Reshaping a minibinder for an SRPBCC family protein

The starting design is a helical minibinder of 85 residues, modelled with its fourth helix lying against an SRPBCC family protein from Paradevosia shaoguanensis. All structures here are computed, and every verdict on binding is a prediction drawn from them, not a measurement.

Target sequence: MSEKPDFVVETYIRTTPKALWDALVNPDKTELYYYGGRVTSDFKVGSRYWFPDDKGGVMLDGEIVEIVPEKRLVTTFLAAWAPDKPATRVAYDIAPMGDVCKLTITHYEYEKAAPGVVGGWQLILAGLKTYLETGKPLNVPMPA

Starting binder: SEEELVDEIYEMLKKYFPKLSDDAAREKAKQAKGFFPEDYTEDEIREIVEDILEDIKEGRNRAKKPLSRLLKRFLYEQIMRELRQ

Co-folded model of the target and the binder:
């Protein structure tokens, strides 16, 4: 039983499992919605899974725990902005529903991982959905 | 020194957001400094953090690189949560 709550969010995207999967694993796509970050991994169980910082260092590190193309990705999550915190796990689950996919992100024990991850996931998912449905990245202006 | 940098970030937070409590500003200063891997110089950290706080204050979105965008989102969320109390 988890000592801390999990964060679970679902979103519905007019897309195919293939296109959604590509957006999760392709650095040309992640850079459009994931803080400008280009995902790096061999995408095999046990391989490193990471995003760079602004100078080619590591902003977010991790390891592939489970991968079933077009269906499920599980990684560990170790944030550079919380280096003394333990790694946590994130699951991405794709459920096709006709011309729509439901994407579920589960961040297990998210409070252990780093401050600010809930808002981070909300922004990432909004950008992902906008890109997949319109072909254009989401740029959220800050209120004046 | 690291302690001096955190103090400088604290002063920036109070400068741009004077309604933050001293405790909140100090906590956010420590967290903001903690975002940077060791290969960032103190001058780079000062410049990045001040640019981000100015962008939050003025409603601008200049950050383009992953760490800067992430830090801006984090600081925005934390600052606005504190000020809404």
């Amino acid at each position: 039983m988890s000592e801390k709550p999990d964060f679970v969010v679902e979103t519905y995207i007019r897309t195919t499992p293939k296109a959604l999967w590509d957006a999760l694993v392709n650095p040309d796509k992640t850079e459009l919605y994931y803080y400008g970050g280009r995902v790096t991994s061999d995408f095999k169980v046990g391989s490193r899974y990471w995003f760079p910082d602004d100078k080619g260092g590591v902003m977010l590190d991790g390891e592939i725990v489970e991968i079933v193309p077009e269906k499920r990705l599980v990684t560990t999550f170790l944030a550079a902005w919380a280096p003394d915190k333990p790694a946590t796990r994130v699951a991405y689950d794709i459920a096709p529903m006709g011309d729509v996919c439901k994407l579920t992100i589960t961040h297990y024990e998210y409070e252990k991982a780093a401050p600010g991850v809930v808002g981070g996931w909300q922004l990432i998912l909004a950008g992902l959905k906008t890109y997949l449905e319109t072909g254009k990245p989401l740029n959220v202006p800050m209120p004046a | 020194s690291e302690e001096e940098l955190v103090d400088e970030i604290y002063e920036m937070l109070k400068k741009y957001f004077p309604k933050l409590s001293d405790d909140a500003a100090r906590e956010k200063a420590k967290q903001a400094k903690g975002f940077f891997p060791e290969d960032y110089t103190e001058d780079e950290i000062r410049e990045i953090v001040e640019d981000i706080l100015e962008d939050i204050k003025e409603g601008r979105n200049r950050a383009k690189k992953p760490l800067s965008r992430l830090l801006k989102r984090f600081l925005y969320e934390q600052i606005m949560r504190e000020l809404r109390q």

On helix 4, binder Pro66, Arg69, Leu70 and Arg73 cover a patch formed by target Tyr35, Gly37, Met59, Trp81 and Leu123, while Leu67 and Ser68 hydrogen-bond to target Asp54. Binder Asp39, Tyr40 and Glu44 engage the same target loop, Asp53 to Lys55. At the edges, binder Phe35 meets target Trp81, and binder Lys72 and Tyr76 meet target Met142.

Each step mutates the binder and is compared with the parent sequence, the best design so far.

Q: Step 1 makes Gln31Arg + Phe74Asp. How does it fare?

A: The pair is predicted to be deleterious, and no reliable pose emerges. Gln31, on helix 2, has no lasting target contact, while Phe74 grazes target Pro115 and Gly116. A carboxylate may suit that nonpolar spot poorly.

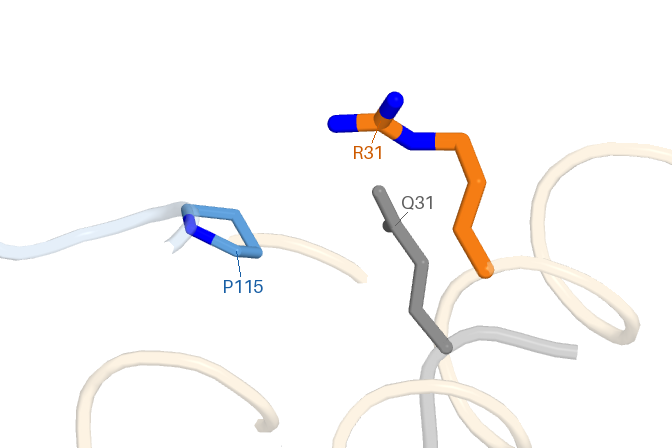
Gln31Arg near target Pro115, overlaid on the parent's pose, with the old side chain gray, the new one orange and target residues blue. In every panel, a dashed line is a polar contact in that particular model; the discussion ignores those that don't recur across predictions.

Q: What comes of Phe35Met + Lys65Phe + Arg69Leu in step 2?

A: They are predicted to be damaging, leaving the binder's placement uncertain. In the parent, these positions rest on target Trp81, Asp54 and Tyr35, respectively. Losing a ring and two positive charges could matter, but the effects cannot be separated.

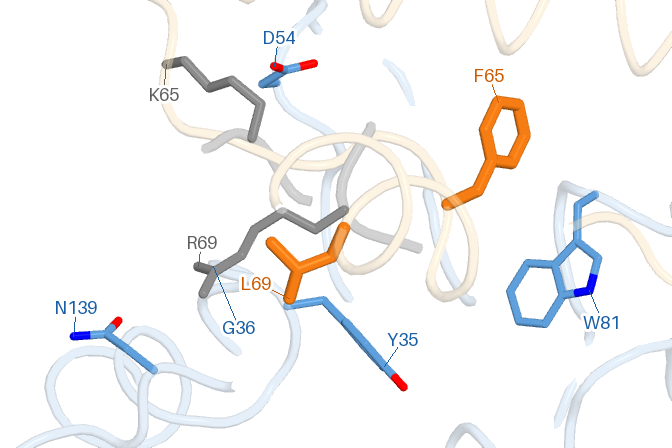
Arg69Leu and Lys65Phe with target Tyr35, Gly36, Asp54 and Trp81.

Q: Step 3 tries Gln31Trp + Pro66Leu. What happens?

A: This variant is predicted to be deleterious and has no dependable pose. Position 31 offers no steady contact to lose, but Pro66 sits against target Gly37 and Met59. Proline's compact ring suits the start of a helix, and leucine may fit less neatly.

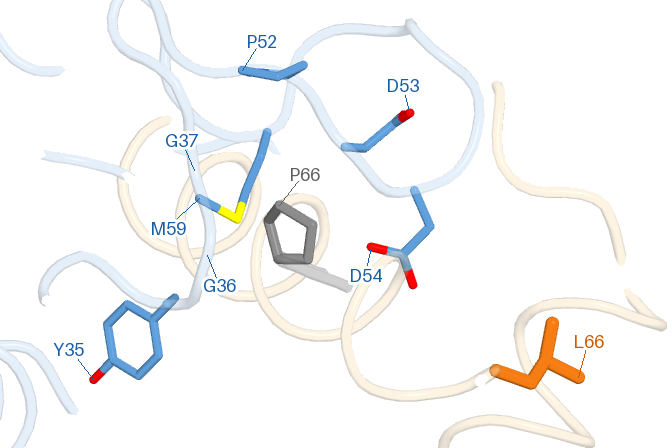
Pro66Leu overlaid on the parent's pose, near target Tyr35, Gly37 and Met59.

Q: And Asn61Arg + Pro66Ile + Phe74Leu, in step 4?

A: The combination is predicted to be damaging, again without a settled pose. Loop residue Asn61 only brushes target Val140, and Phe74 is similarly peripheral. Pro66 is the one firm contact altered, which adds to the suspicion that proline matters there.

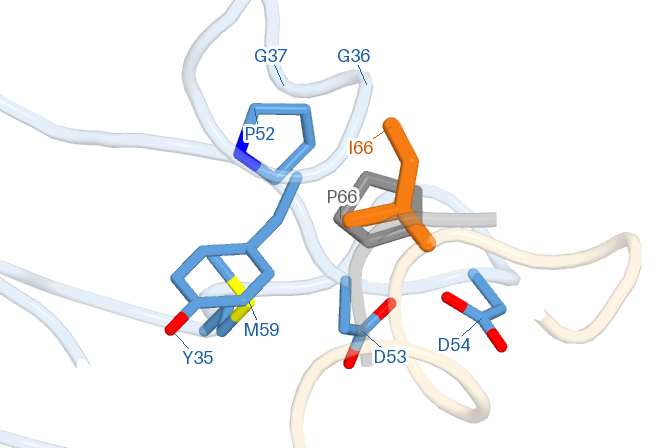
Pro66Ile overlaid on the parent's pose, near target Gly37, Asp54 and Met59.

Q: What does step 5, Phe35Glu + Leu70Tyr + Arg73Asn, do?

A: It is predicted to be deleterious, and the model cannot place the binder reliably. The parent's Phe35 and Leu70 both lean on target Trp81, and its Arg73 lies on target Tyr35 and Leu123. A charge and a larger ring beside the tryptophan are plausible liabilities.

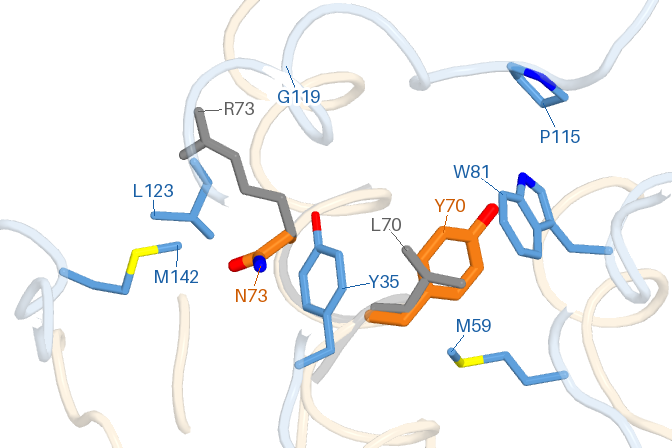
Leu70Tyr and Arg73Asn overlaid on the parent's pose, with target Tyr35, Met59, Trp81 and Leu123.

Q: Step 6 introduces Lys72Gln + Arg73Ala. What is the result?

A: The pair is predicted to be beneficial and is carried forward. Both helix 4 positions loosen their contacts, 72 with target Met142 and 73 with target Tyr35 and Leu123. Contacts alone do not explain the gain, though this largely nonpolar surface may prefer uncharged neighbours.

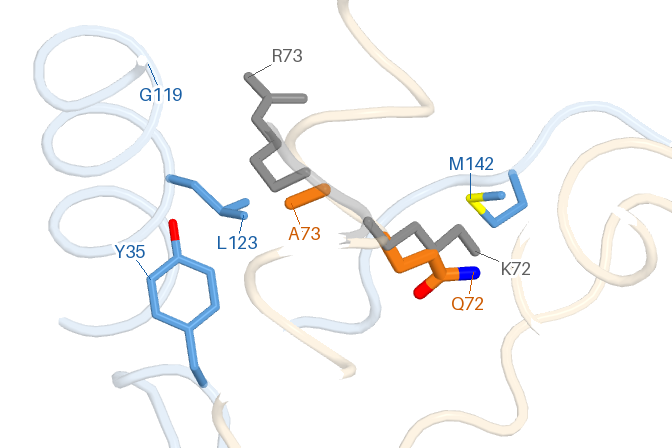
Arg73Ala and Lys72Gln with target Tyr35, Leu123 and Met142.

Q: How does Arg60Glu + Leu70Ala perform in step 7?

A: It is predicted to be advantageous, and it becomes the parent sequence. Loop position 60 skims target Met142 with either charge. Ala70 keeps target Tyr35 but gives up leucine's contacts with target Met59 and Trp81, while binder Pro37 gains target Ala80. Perhaps the smaller side chain lets the binder settle differently.

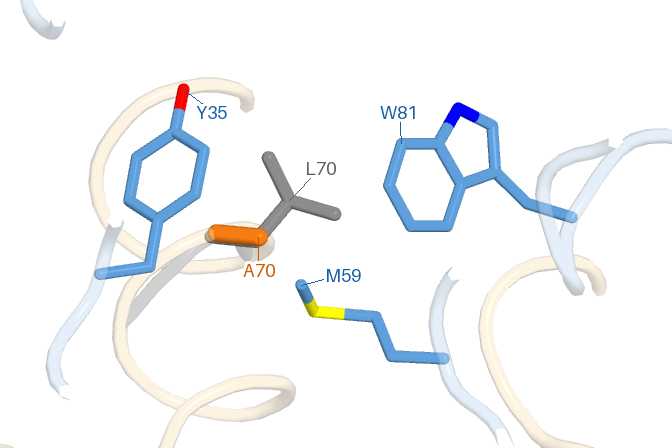
Leu70Ala with target Tyr35, Met59 and Trp81.

Q: Step 8 brings Gln31Asn + Asp39Asn + Arg81Lys. With what effect?

A: The set is predicted to be deleterious. Asn39 removes a like-charge pairing with target Asp53 and keeps its backbone hydrogen bond to target Lys55, which looks helpful. However, position 31 loses its faint touch on target Pro115, and binder Leu67 comes off target Asp53. Binder position 81 has no steady contact either way.

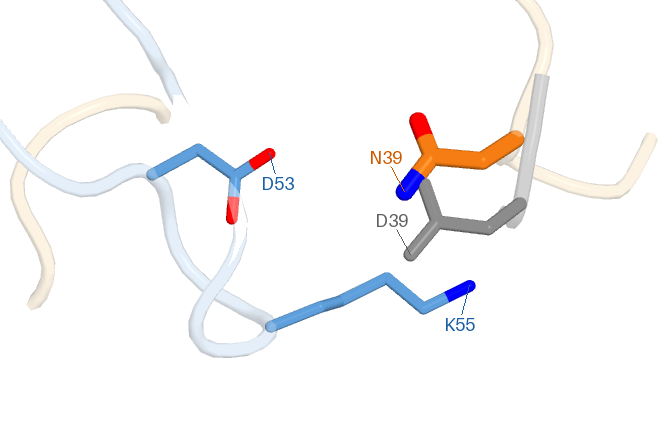
Asp39Asn with target Asp53 and Lys55.

Q: What follows from Lys65Glu + Gln72Lys + Ala73Gly in step 9?

A: These are predicted to be severely damaging, with no trustworthy pose. Loop residue Lys65 lies against target Asp54, which could repel a glutamate. Positions 72 and 73 make only light contacts in the parent, but one regains its charge and the other takes glycine, which tends to weaken helices.

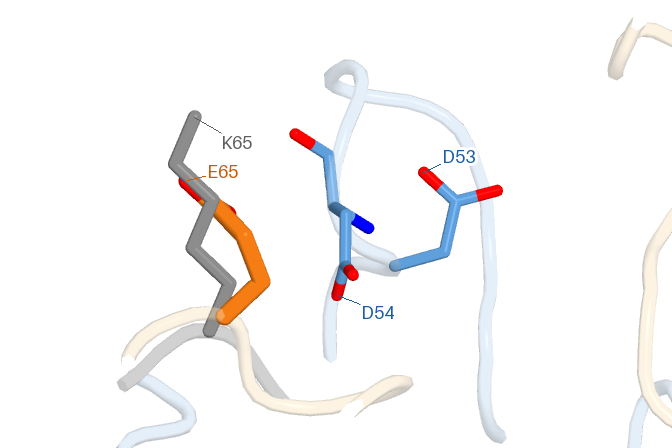
Lys65Glu overlaid on the parent's pose, beside target Asp53 and Asp54.

Q: Step 10 combines Lys57Ala + Lys65Gly + Ala73Asn. How does it compare?

A: The trio is predicted to be beneficial, and all three stay. Where alanine hardly reached the target, Asn73 hydrogen-bonds to its Tyr35 and rests on its Leu123. Gly65 eases off target Asp54, and neighbouring Pro66 now packs against both that aspartate and Tyr35. Position 57 remains out of steady contact. Asn73 also appeared in step 5, so its value may depend on its companions.

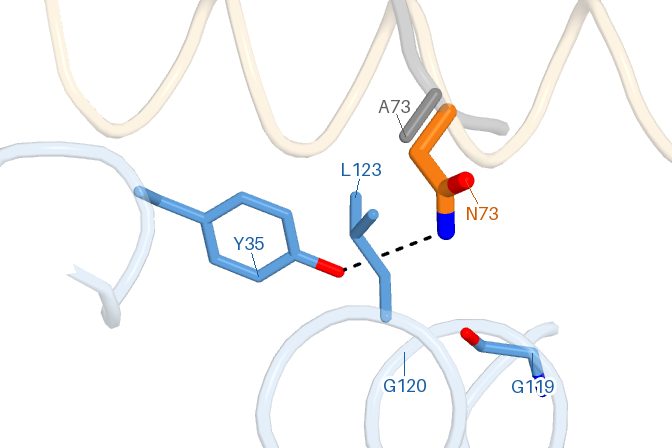
Ala73Asn with target Tyr35, Gly119, Gly120 and Leu123.

Q: What about Arg69His + Tyr76Leu in step 11?

A: The pair is predicted to be strongly deleterious, and the pose becomes unreliable. Tyr76 has no steady contact in this parent, whereas Arg69 lies on target Tyr35. Arginine's long, flat-ended side chain suits an aromatic partner, and histidine may lack the reach.

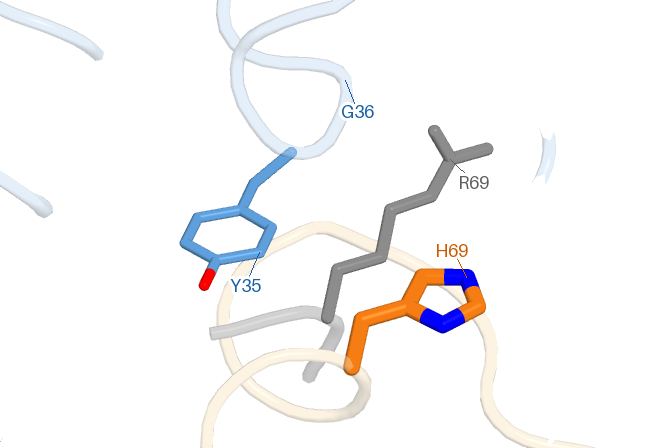
Arg69His with target Tyr35 and Gly36.

Q: Step 12 makes Phe35His + Ile56Leu + Glu58Leu + Leu67Ile. What is the verdict?

A: Together they are predicted to be very damaging, and no convincing pose is found. Positions 56 and 58, on helix 3, have no regular target partner. The parent's Phe35 and Leu67 both meet target Trp81, and Leu67 also holds the target's Asp53 and Asp54. A more polar ring or a differently branched chain could upset that fit.

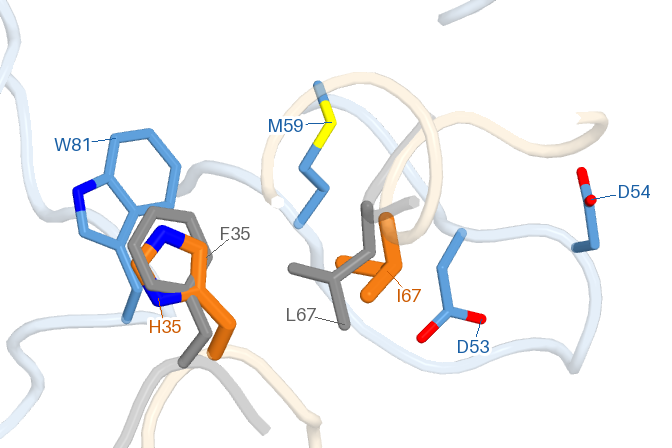
Leu67Ile and Phe35His with target Asp53, Asp54, Met59 and Trp81.

Q: How does step 13, Phe35Leu + Tyr40Phe + Arg69Val + Asn73Leu, turn out?

A: It is predicted to be highly deleterious, with the binding position left in doubt. Phe40 lacks the hydroxyl that suits Tyr40 to bonding with the backbone of target Asp54, and Leu73 cannot copy asparagine's bond to target Tyr35. The residues covering target Trp81 and Tyr35 from positions 35 and 69 also shrink.

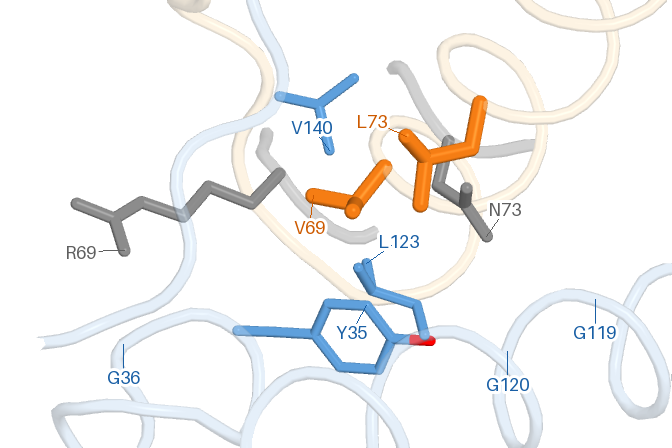
Asn73Leu and Arg69Val with target Tyr35, Gly119 and Leu123.

Q: Step 14 tests Glu2Asp + Gly34Arg + Glu77Gln + Gln78Glu. What changes?

A: The group is predicted to be advantageous and joins the parent sequence. Position 77 on helix 4, previously without a steady partner, now packs against target Gly119 and hydrogen-bonds to its backbone. Glutamine can donate a hydrogen bond where glutamate cannot, making it a likely contributor. Position 34 still just grazes target Ala80 and Trp81, and positions 2 and 78 stay unengaged.

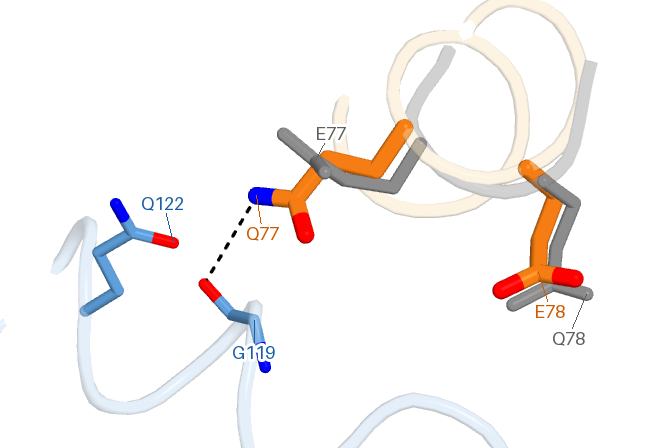
Glu77Gln and Gln78Glu with target Gly119 and Gln122.

Q: What does Glu60Leu + Asn61Phe + Ala70Tyr yield in step 15?

A: The variant is predicted to be deleterious, despite new contacts. Tyr70 adds target Trp81 and a hydrogen bond to the backbone of target Gly116. Phe61 takes over target Met142 from position 60 but loses asparagine's bond to the backbone of target Val140. Binder Pro37 also leaves target Asp53, so the added bulk may displace other contacts.

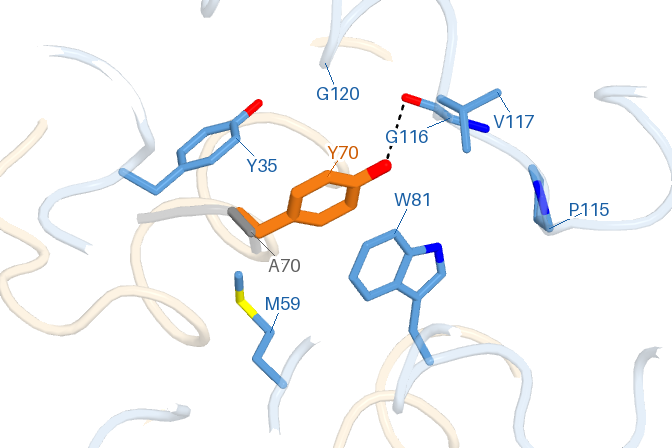
Ala70Tyr with target Tyr35, Met59, Trp81 and Gly116.

Q: Step 16 restores two starting residues with Glu60Arg + Ala70Leu. How does that go?

A: The reversal is predicted to be damaging. Position 60 still only skims target Met142. Leu70 regains target Met59 and Trp81, and binder Arg34 forms a salt bridge with target Asp84. Yet binder Pro37 loses target Asp53 and Ala80, and binder Leu67 loses target Trp81. This fits a preference for a small residue at 70, although position 60 changes too.

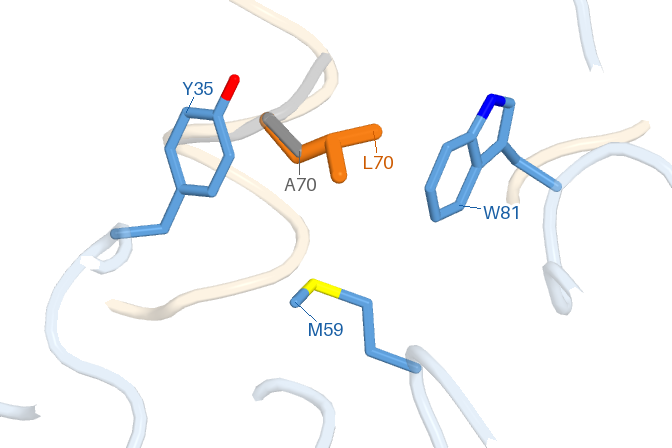
Ala70Leu with target Tyr35, Met59 and Trp81.

Q: What is the effect of Gln31Asn + Phe35Ile + Asn61Glu + Phe74Leu in step 17?

A: They are predicted to be severely deleterious. Glu61 loses the backbone bond to target Val140, Leu74 keeps target Pro115 but drops Gly116, and Asn31 no longer brushes that proline. Ile35 stays on target Trp81, joined by binder Leu71. Binder Pro37 and Tyr40 both leave target Asp53, and Pro37 also leaves target Ala80, suggesting a broadly loosened fit.

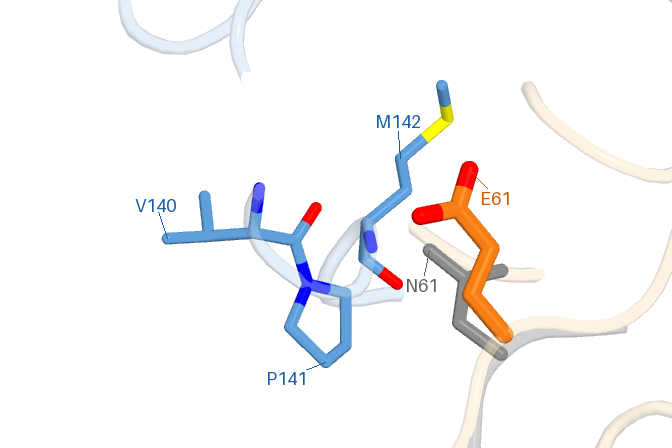
Asn61Glu with target Val140, Pro141 and Met142.

Q: Step 18 applies Gly65Glu + Arg69Lys. How does it fare?

A: This pair is predicted to be heavily damaging, and no credible pose results. Gly65 lightly touches target Tyr35 and Asp54, so glutamate would bring bulk and negative charge near an acidic loop. Lys69 keeps the positive charge but lacks arginine's flat end for packing on Tyr35. Either could be responsible.

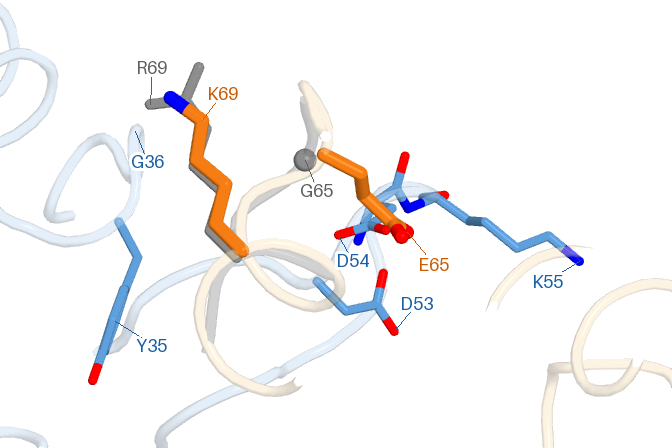
Gly65Glu and Arg69Lys overlaid on the parent's pose, with target Tyr35, Asp53, Asp54 and Lys55.

The best design is the one from step 14, which also carries the gains of steps 6, 7 and 10. It is predicted to be far better than the start, with a confidently modelled interface.

Final binder: SDEELVDEIYEMLKKYFPKLSDDAAREKAKQAKRFFPEDYTEDEIREIVEDILEDIAEGENRAKGPLSRALQNFLYQEIMRELRQ

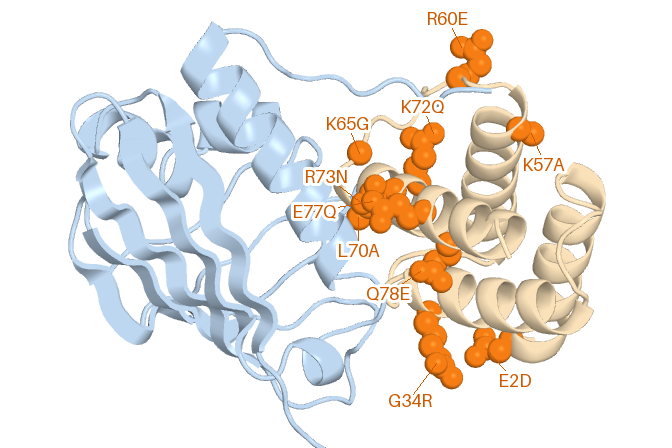
The final complex, with the target pale blue, the binder pale orange and side chains that differ from the start as orange spheres.

What does this target want? Since every step changes several residues, individual preferences remain inferences. Around target Tyr35, the predictions favor a binder with compact Pro66, long Arg69, small Ala70 and a neutral hydrogen-bonding Asn73. They favor nonpolar Phe35 and Leu67 against target Trp81, and Phe74 over target Pro115 and Gly116.

Polar anchors complete the modelled interface. Binder Tyr40, Leu67 and Ser68 hydrogen-bond to target Asp54, and binder Glu44 pairs with target Lys55. Amide side chains reach the target's backbone, Asn61 at Val140 and both Asn73 and Gln77 at Gly119.

The predictions disfavor variants that put glutamate at binder position 65, add bulk at 70, or replace Phe35, Pro66, Arg69 or Phe74. They favor an uncharged 72 and 73 over the starting lysine and arginine, and side chains that leave neighbouring contacts intact over ones that simply touch more of the target.